Researcher: The surface this nanobody covers, on a cupin domain-containing protein from Pseudomonas aeruginosa, combines an exposed strand with a loop rich in aromatic residues and prolines.

The target sequence is FSTACYMVSMDDASEEFPTFAHPGTEFLHLLEGELIYRHGNQLYPMQAGDSLTFDGEVPHGPEKLVKVPIRLLSIMNYGAD

The starting nanobody is QVQLQESGGGLVQAGGSLRLSCAASGTSLNIIVAGWYRQAPGKERELVAGIFRSGYTHYADSVKGRFTISRDNAKNTVYLQMNSLKPEDTAVYYCAVLATPSAGSNDLRAYWGQGTQVTVSS

The two are predicted to dock like this:
Amino acid sequence: FSTACYMVSMDDASEEFPTFAHPGTEFLHLLEGELIYRHGNQLYPMQAGDSLTFDGEVPHGPEKLVKVPIRLLSIMNYGAD
Amino acid sequence: QVQLQESGGGLVQAGGSLRLSCAASGTSLNIIVAGWYRQAPGKERELVAGIFRSGYTHYADSVKGRFTISRDNAKNTVYLQMNSLKPEDTAVYYCAVLATPSAGSNDLRAYWGQGTQVTVSS
Repeated sequence: FSTACYMVSMDDASEEFPTFAHPGTEFLHLLEGELIYRHGNQLYPMQAGDSLTFDGEVPHGPEKLVKVPIRLLSIMNYGAD
Repeated sequence: QVQLQESGGGLVQAGGSLRLSCAASGTSLNIIVAGWYRQAPGKERELVAGIFRSGYTHYADSVKGRFTISRDNAKNTVYLQMNSLKPEDTAVYYCAVLATPSAGSNDLRAYWGQGTQVTVSS
């Protein structure tokens, strides 16, 4: 198994963030800003201090940046087969 | 600012093939995830294929078995090989990457290309 840790940064509300899908789970913790996060067909509002964890195999990513700057901690746990 | 450039689009007959390329201009990036997206007129942009630094790939169901995403780390380039093209594959194709400025950085940012037109005639 492997774990990757990234700080996702977006400074402008007009920035677009691509969606992706991958095996494993993802943990998000929003450090700064406000956004709406998409996981499949579900939308999750997030404020600073909020966290999400979810199945990465479903397409996911920020849908709308409500208040910038965004600093989003992303921890991805990849499963190996 | 870093810009991605797509190339390889054009007009092709159904059943044909095209290979799209996506390269970063100006600055070398440590690409963690790269993807190809497409947007047909009047439709939302959709994820077509993605490739991770680990080598894992993802494909939309509509393109599985026909399209292949790959990357060349030495050239910092991402490719989409499109075979058995259908008229419904007609769209503007965009590449996007999630990248850090270097291998020692965890500062992940998104970069988008300008788009390249792919038109598949019947």

Modeller: Every structure here is modelled, and every verdict on binding is a prediction from that model, not a measurement. Numbering is sequential along each chain, without an antibody scheme. The nanobody's CDR3 pairs with the target strand around Met7, while its framework and CDRs cover the target loop from Glu16 to Pro23.

Researcher: With that as the reference, what do the nanobody mutations Gly35Tyr, Phe52Asp and Leu98Ile do together?

Modeller: The predicted effect is negative. In CDR1, Tyr35 gains packing on target Pro18 and Thr19, plus a hydrogen bond to the latter's backbone, and in CDR3, Ile98 keeps leucine's partners. But Asp52 in CDR2 gives up the ring's contacts with target Ala21 and His22, which may outweigh the gains.

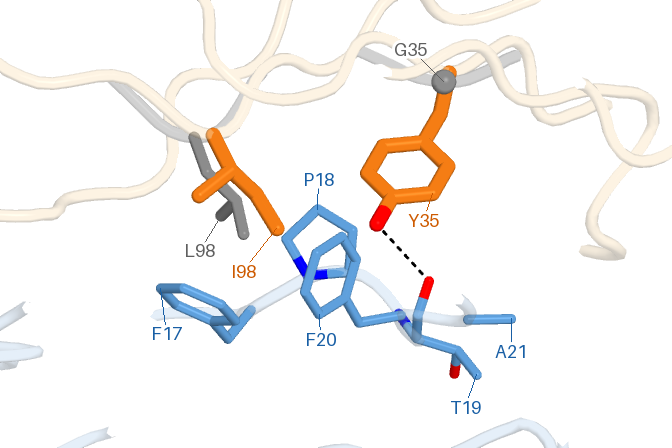
Leu98Ile and Gly35Tyr beside target Phe17 to Ala21, with old side chains gray, new ones orange and target residues blue. The close-ups each come from a single predicted structure, whose polar contacts are dashed; the discussion ignores those that don't recur across predictions.

Researcher: What about His58Phe in CDR2?

Modeller: It is predicted to be tolerated, with no real gain. Either ring rests on target Ala21, and the reference stays.

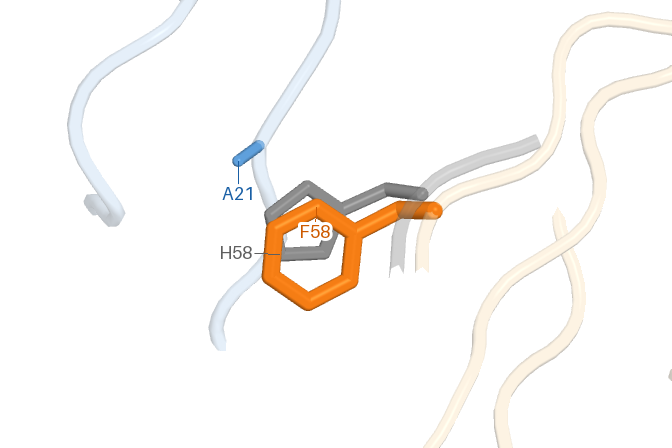
His58Phe next to target Ala21.

Researcher: And Ala34Gly in CDR1?

Modeller: The predicted effect is neutral, so it is not adopted. With or without its methyl group, this residue only grazes target Phe20.

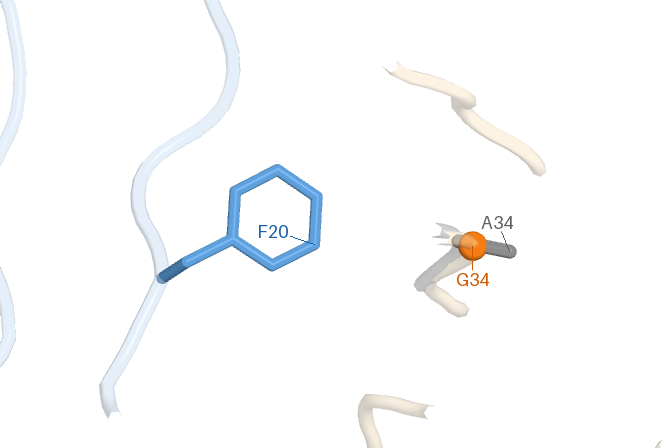
Ala34Gly near target Phe20.

Researcher: Suppose Ala34Gly comes with Tyr56Phe and Asp107Glu.

Modeller: That variant is predicted to be advantageous and becomes the reference. Phe56 in CDR2 still lies against target His22 and Pro23 without the hydroxyl. The longer Glu107 in CDR3 keeps the hydrogen bond to target Ser9 and adds packing there. Gly34 did little alone, which points toward the other mutations without separating them.

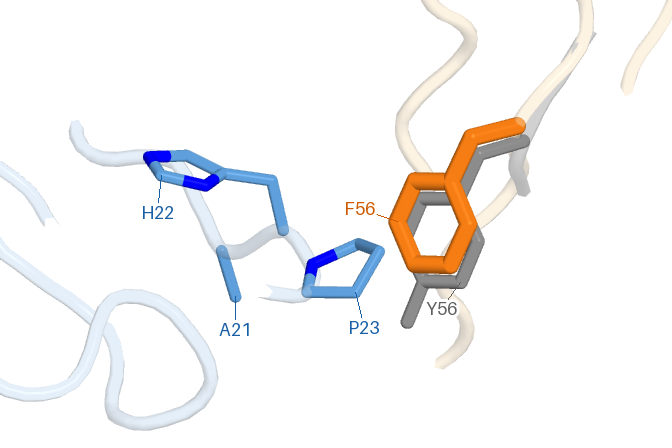
Tyr56Phe with target Ala21, His22 and Pro23.

Researcher: How does Ser54Gln fare in CDR2?

Modeller: Its predicted effect is positive, and it is carried forward. Serine has no lasting contact, whereas glutamine reaches target Tyr78. Laying a longer side chain against that ring plausibly explains the gain.

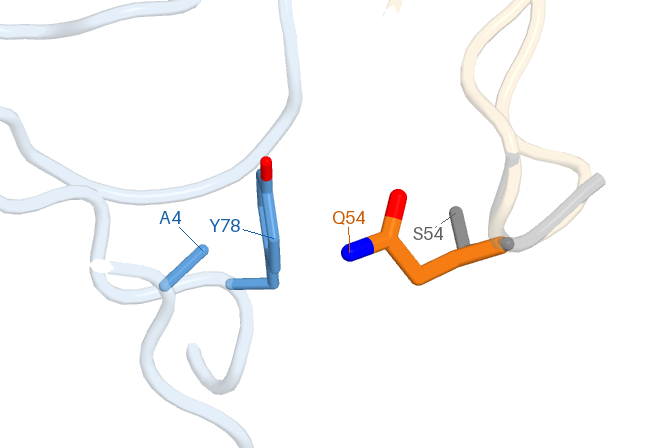
Ser54Gln with target Ala4 and Tyr78.

Researcher: What happens with Gly34Met, Gly35Val and Ala96Ile?

Modeller: Together they are predicted to be damaging. Met34 and Val35 lose the glycines' faint touch on target Phe20. Ile96 in CDR3 still meets target Pro18, but nanobody Ala110 no longer does, and nanobody Asn106 leaves target Tyr6. Despite new contacts elsewhere, the added bulk may unsettle CDR3.

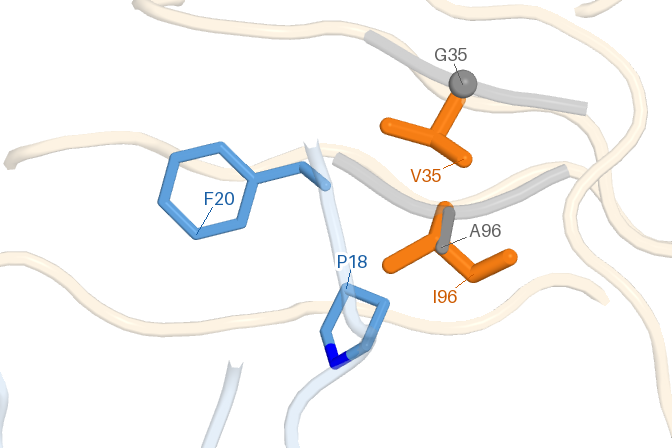
Ala96Ile and Gly35Val near target Pro18 and Phe20.

Researcher: And Gln54Val, Ala96Ile and Leu108Trp?

Modeller: The predicted effect is strongly negative. Val54 retains target Tyr78, and Ile96 adds target Phe20. Trp108 in CDR3 keeps the backbone pairing but trades packing on target Val8 for Met7, while nanobody Thr100 and Asn106 lose target Tyr6. Tryptophan may be too large for this spot, though it is not tested alone.

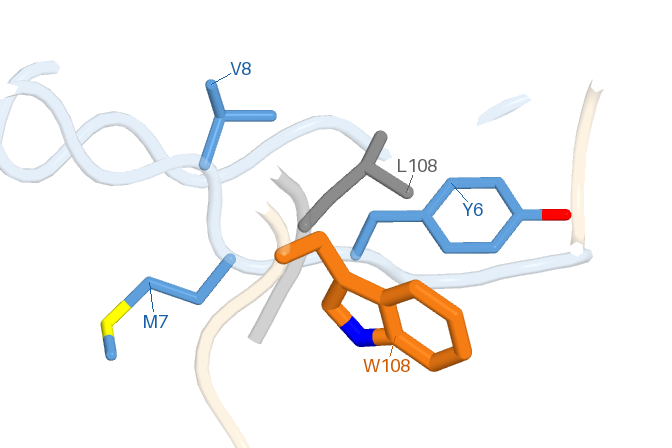
Leu108Trp beside target Tyr6, Met7 and Val8.

Researcher: What of Ile32Val, Phe52Met and Arg109Leu?

Modeller: This set is predicted to be damaging. Val32 in CDR1 still touches target Tyr6, but Met52 loses target Ala21. Leu109 in CDR3 cannot form arginine's salt bridge to target Asp11, although it also removes a like charge near target Arg71. Nanobody Glu107 lets go of target Ser9 too, so the blame may be shared.

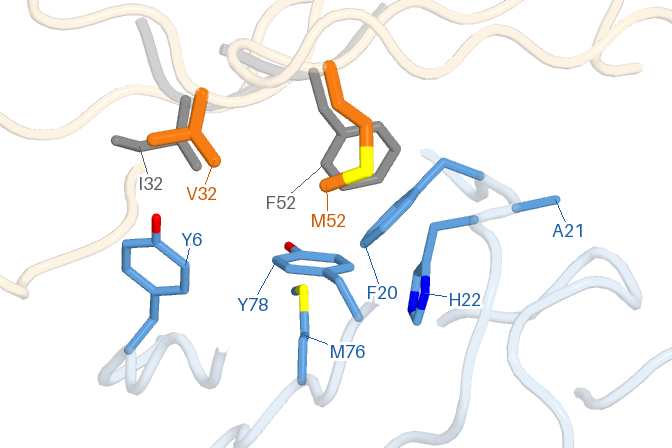
Phe52Met and Ile32Val with target Tyr6, Ala21, His22 and Tyr78.

Researcher: What does Phe52Thr do by itself?

Modeller: It is predicted to be severely damaging. Threonine keeps target His22 and Tyr78 but loses Ala21, and nanobody Leu98 slips off target Pro18. A small polar side chain probably cannot fill the space that the ring occupies between loop and strand.

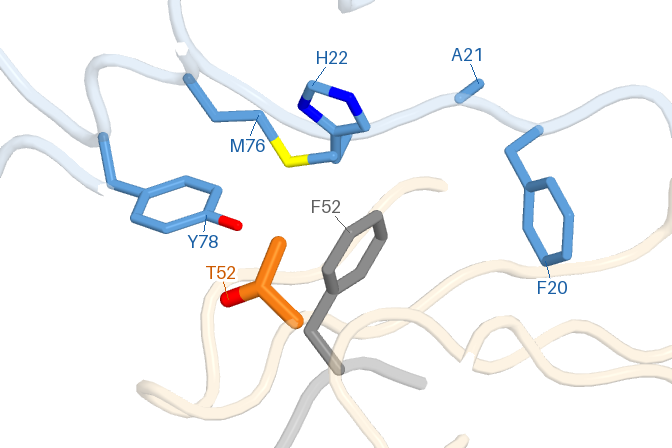
Phe52Thr among target Phe20, Ala21, His22, Met76 and Tyr78.

Researcher: How about Val33His, Gly34Ala and Gln54Asn?

Modeller: The predicted effect is positive, making this the reference. His33 in CDR1 packs against target Phe20, as valine did. Ala34 has no stable contact, and Asn54 leaves target Tyr78 and just brushes Pro23. Nearby contacts rearrange: nanobody Phe52 exchanges target Ala21 for Pro23, and framework Leu47 moves from target Phe20 to Pro59. Nanobody Glu44 also nears target Glu63, a like charge, so the contacts do not clearly explain the gain.

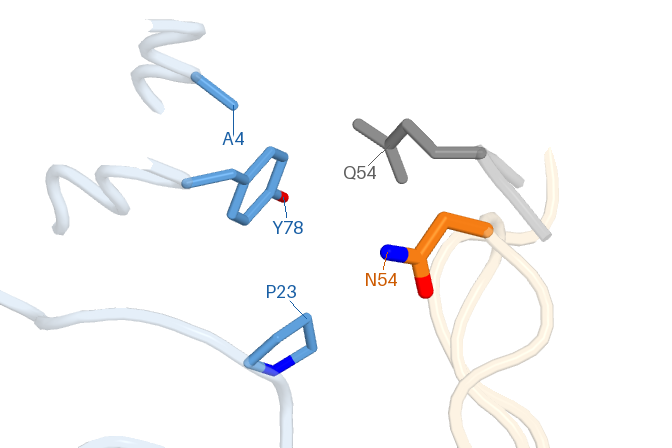
Gln54Asn with target Ala4, Pro23 and Tyr78.

Researcher: What about Asn106Tyr in CDR3?

Modeller: It is predicted to be tolerated, leaving the reference unchanged. Both residues hydrogen-bond to target Met7 backbone to backbone, which needs no particular side chain.

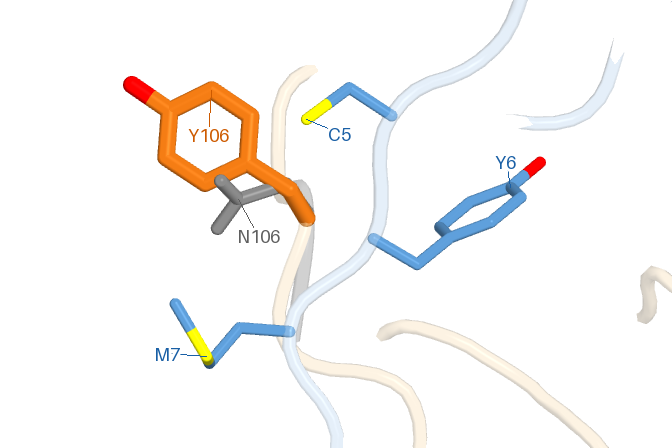
Asn106Tyr alongside target Cys5, Tyr6 and Met7.

Researcher: And the charge reversal Arg53Glu in CDR2?

Modeller: The predicted effect is neutral, and arginine stays. Either residue merely skims target Tyr6 and Tyr78, so charge seems to matter little here.

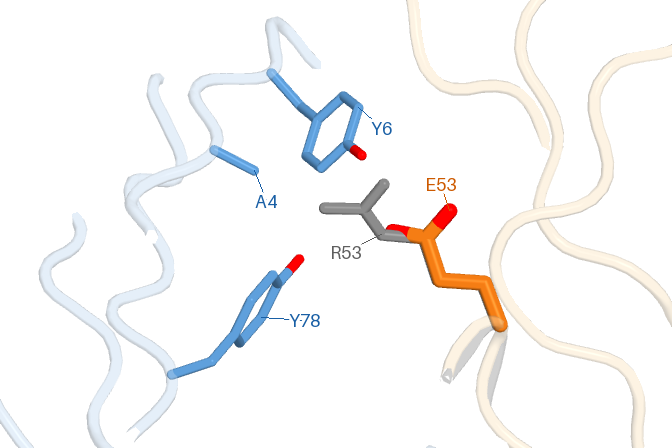
Arg53Glu near target Ala4, Tyr6 and Tyr78.

Researcher: What comes of Ile32Met, Phe52Arg and Phe56Asp?

Modeller: The combination is predicted to be damaging. Met32 holds on to target Tyr6. Arg52 gains a hydrogen bond to the backbone of target Pro23 but loses Met76. Asp56 keeps only target Pro23, shedding Ala21, His22 and Glu57. Replacing both rings with charges likely costs too much packing.

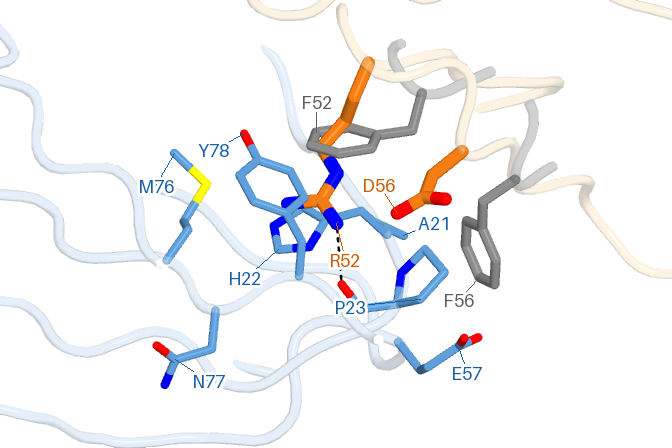
Phe52Arg and Phe56Asp with target Ala21, His22, Pro23, Glu57, Met76 and Tyr78.

Researcher: And Phe52Ile alone?

Modeller: Its predicted effect is negative. Isoleucine keeps target His22, Pro23 and Tyr78 but misses Met76, and nanobody Phe56 loses target Ala21 and Glu57. Being hydrophobic is apparently not enough; the ring's reach and flat shape seem to count.

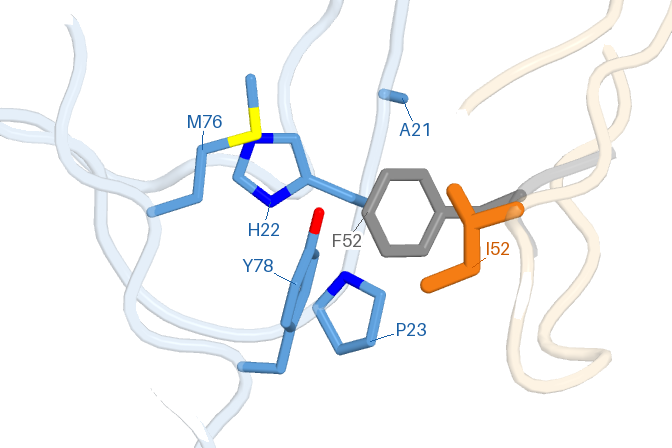
Phe52Ile among target Ala21, His22, Pro23, Met76 and Tyr78.

Researcher: How do Phe52Arg, Leu98Arg and Asn106Val fare?

Modeller: They are predicted to be highly damaging. Arg52 hydrogen-bonds to target Tyr78 but abandons His22, Pro23 and Met76. Arg98 swaps packing on target Pro18 for a hydrogen bond to its backbone, putting a charge beside Phe17 and Phe20. Val106 preserves the backbone pairing. The new polar bonds seem a poor exchange for hydrophobic contact.

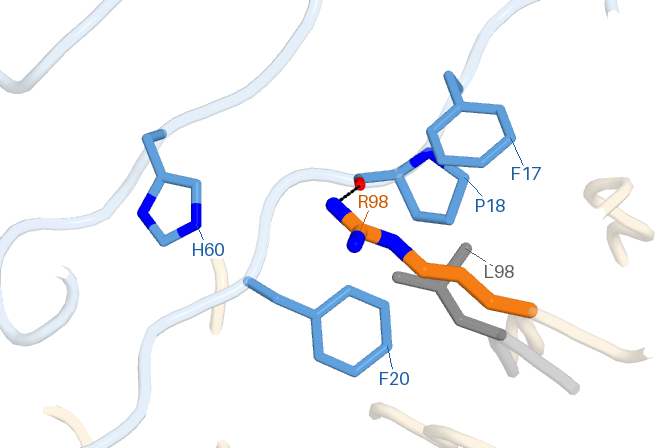
Leu98Arg with target Phe17, Pro18, Phe20 and His60.

Researcher: What about Ala96Glu, Leu98Phe and Leu108Phe?

Modeller: The predicted effect is sharply negative. Glu96 places a charge against nonpolar target Pro18. Phe98 reaches target Tyr6 and Val8 but loses Pro18, while Phe108 loses target Val8 and gains a backbone bond to Ser9. Crowding or a buried charge could be responsible.

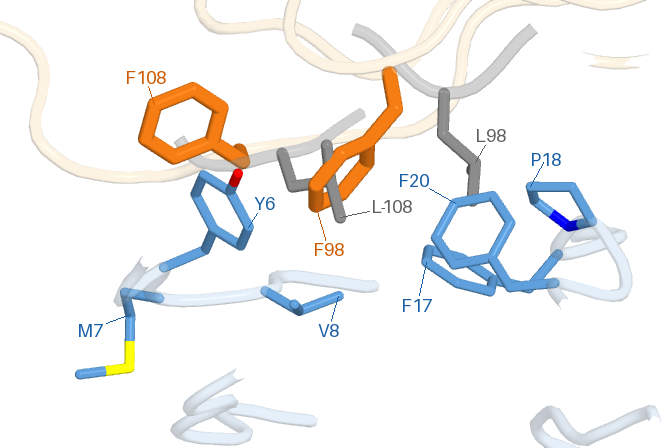
Leu108Phe and Leu98Phe with target Tyr6, Val8, Phe17, Pro18 and Phe20.

Researcher: Which design comes out best overall?

Modeller: The one carrying Val33His, Ser54Asn, Tyr56Phe and Asp107Glu, with position 34 back to alanine. Its predicted binding is far better than the start's, and its interface is modelled with confidence.

Its sequence is QVQLQESGGGLVQAGGSLRLSCAASGTSLNIIHAGWYRQAPGKERELVAGIFRNGFTHYADSVKGRFTISRDNAKNTVYLQMNSLKPEDTAVYYCAVLATPSAGSNELRAYWGQGTQVTVSS

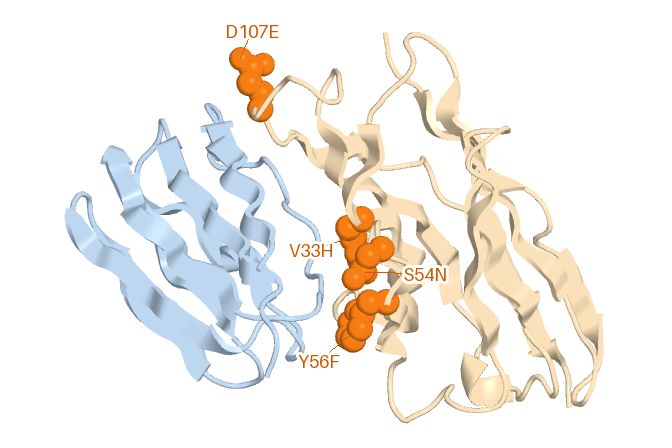
The final complex, with target pale blue, nanobody pale orange and side chains that differ from the start as orange spheres.

Researcher: So what does this target want from a binder?

Modeller: The predictions favor aromatic rings in CDR2, most clearly Phe52 against target His22, Pro23, Met76 and Tyr78, with Phe56 alongside. Around target Phe17, Pro18 and Phe20, they favor small Ala96, medium-sized hydrophobic Leu98 and, within a successful combination, His33. Along the strand, nanobody Ile32 and Leu108 cover target Tyr6, while positions 106 and 108 pair with the backbone of target Met7. The framework contributes too, with Tyr37 and Trp112 on target Pro18 and Arg45 forming a salt bridge to target Glu16.

Nanobody positions 53, 58 and 106 appear to allow some freedom. The predictions argue against replacing Phe52 and, less firmly because those mutations come in groups, against charge at 56, 96 or 98 and extra bulk at 96, 98 or 108.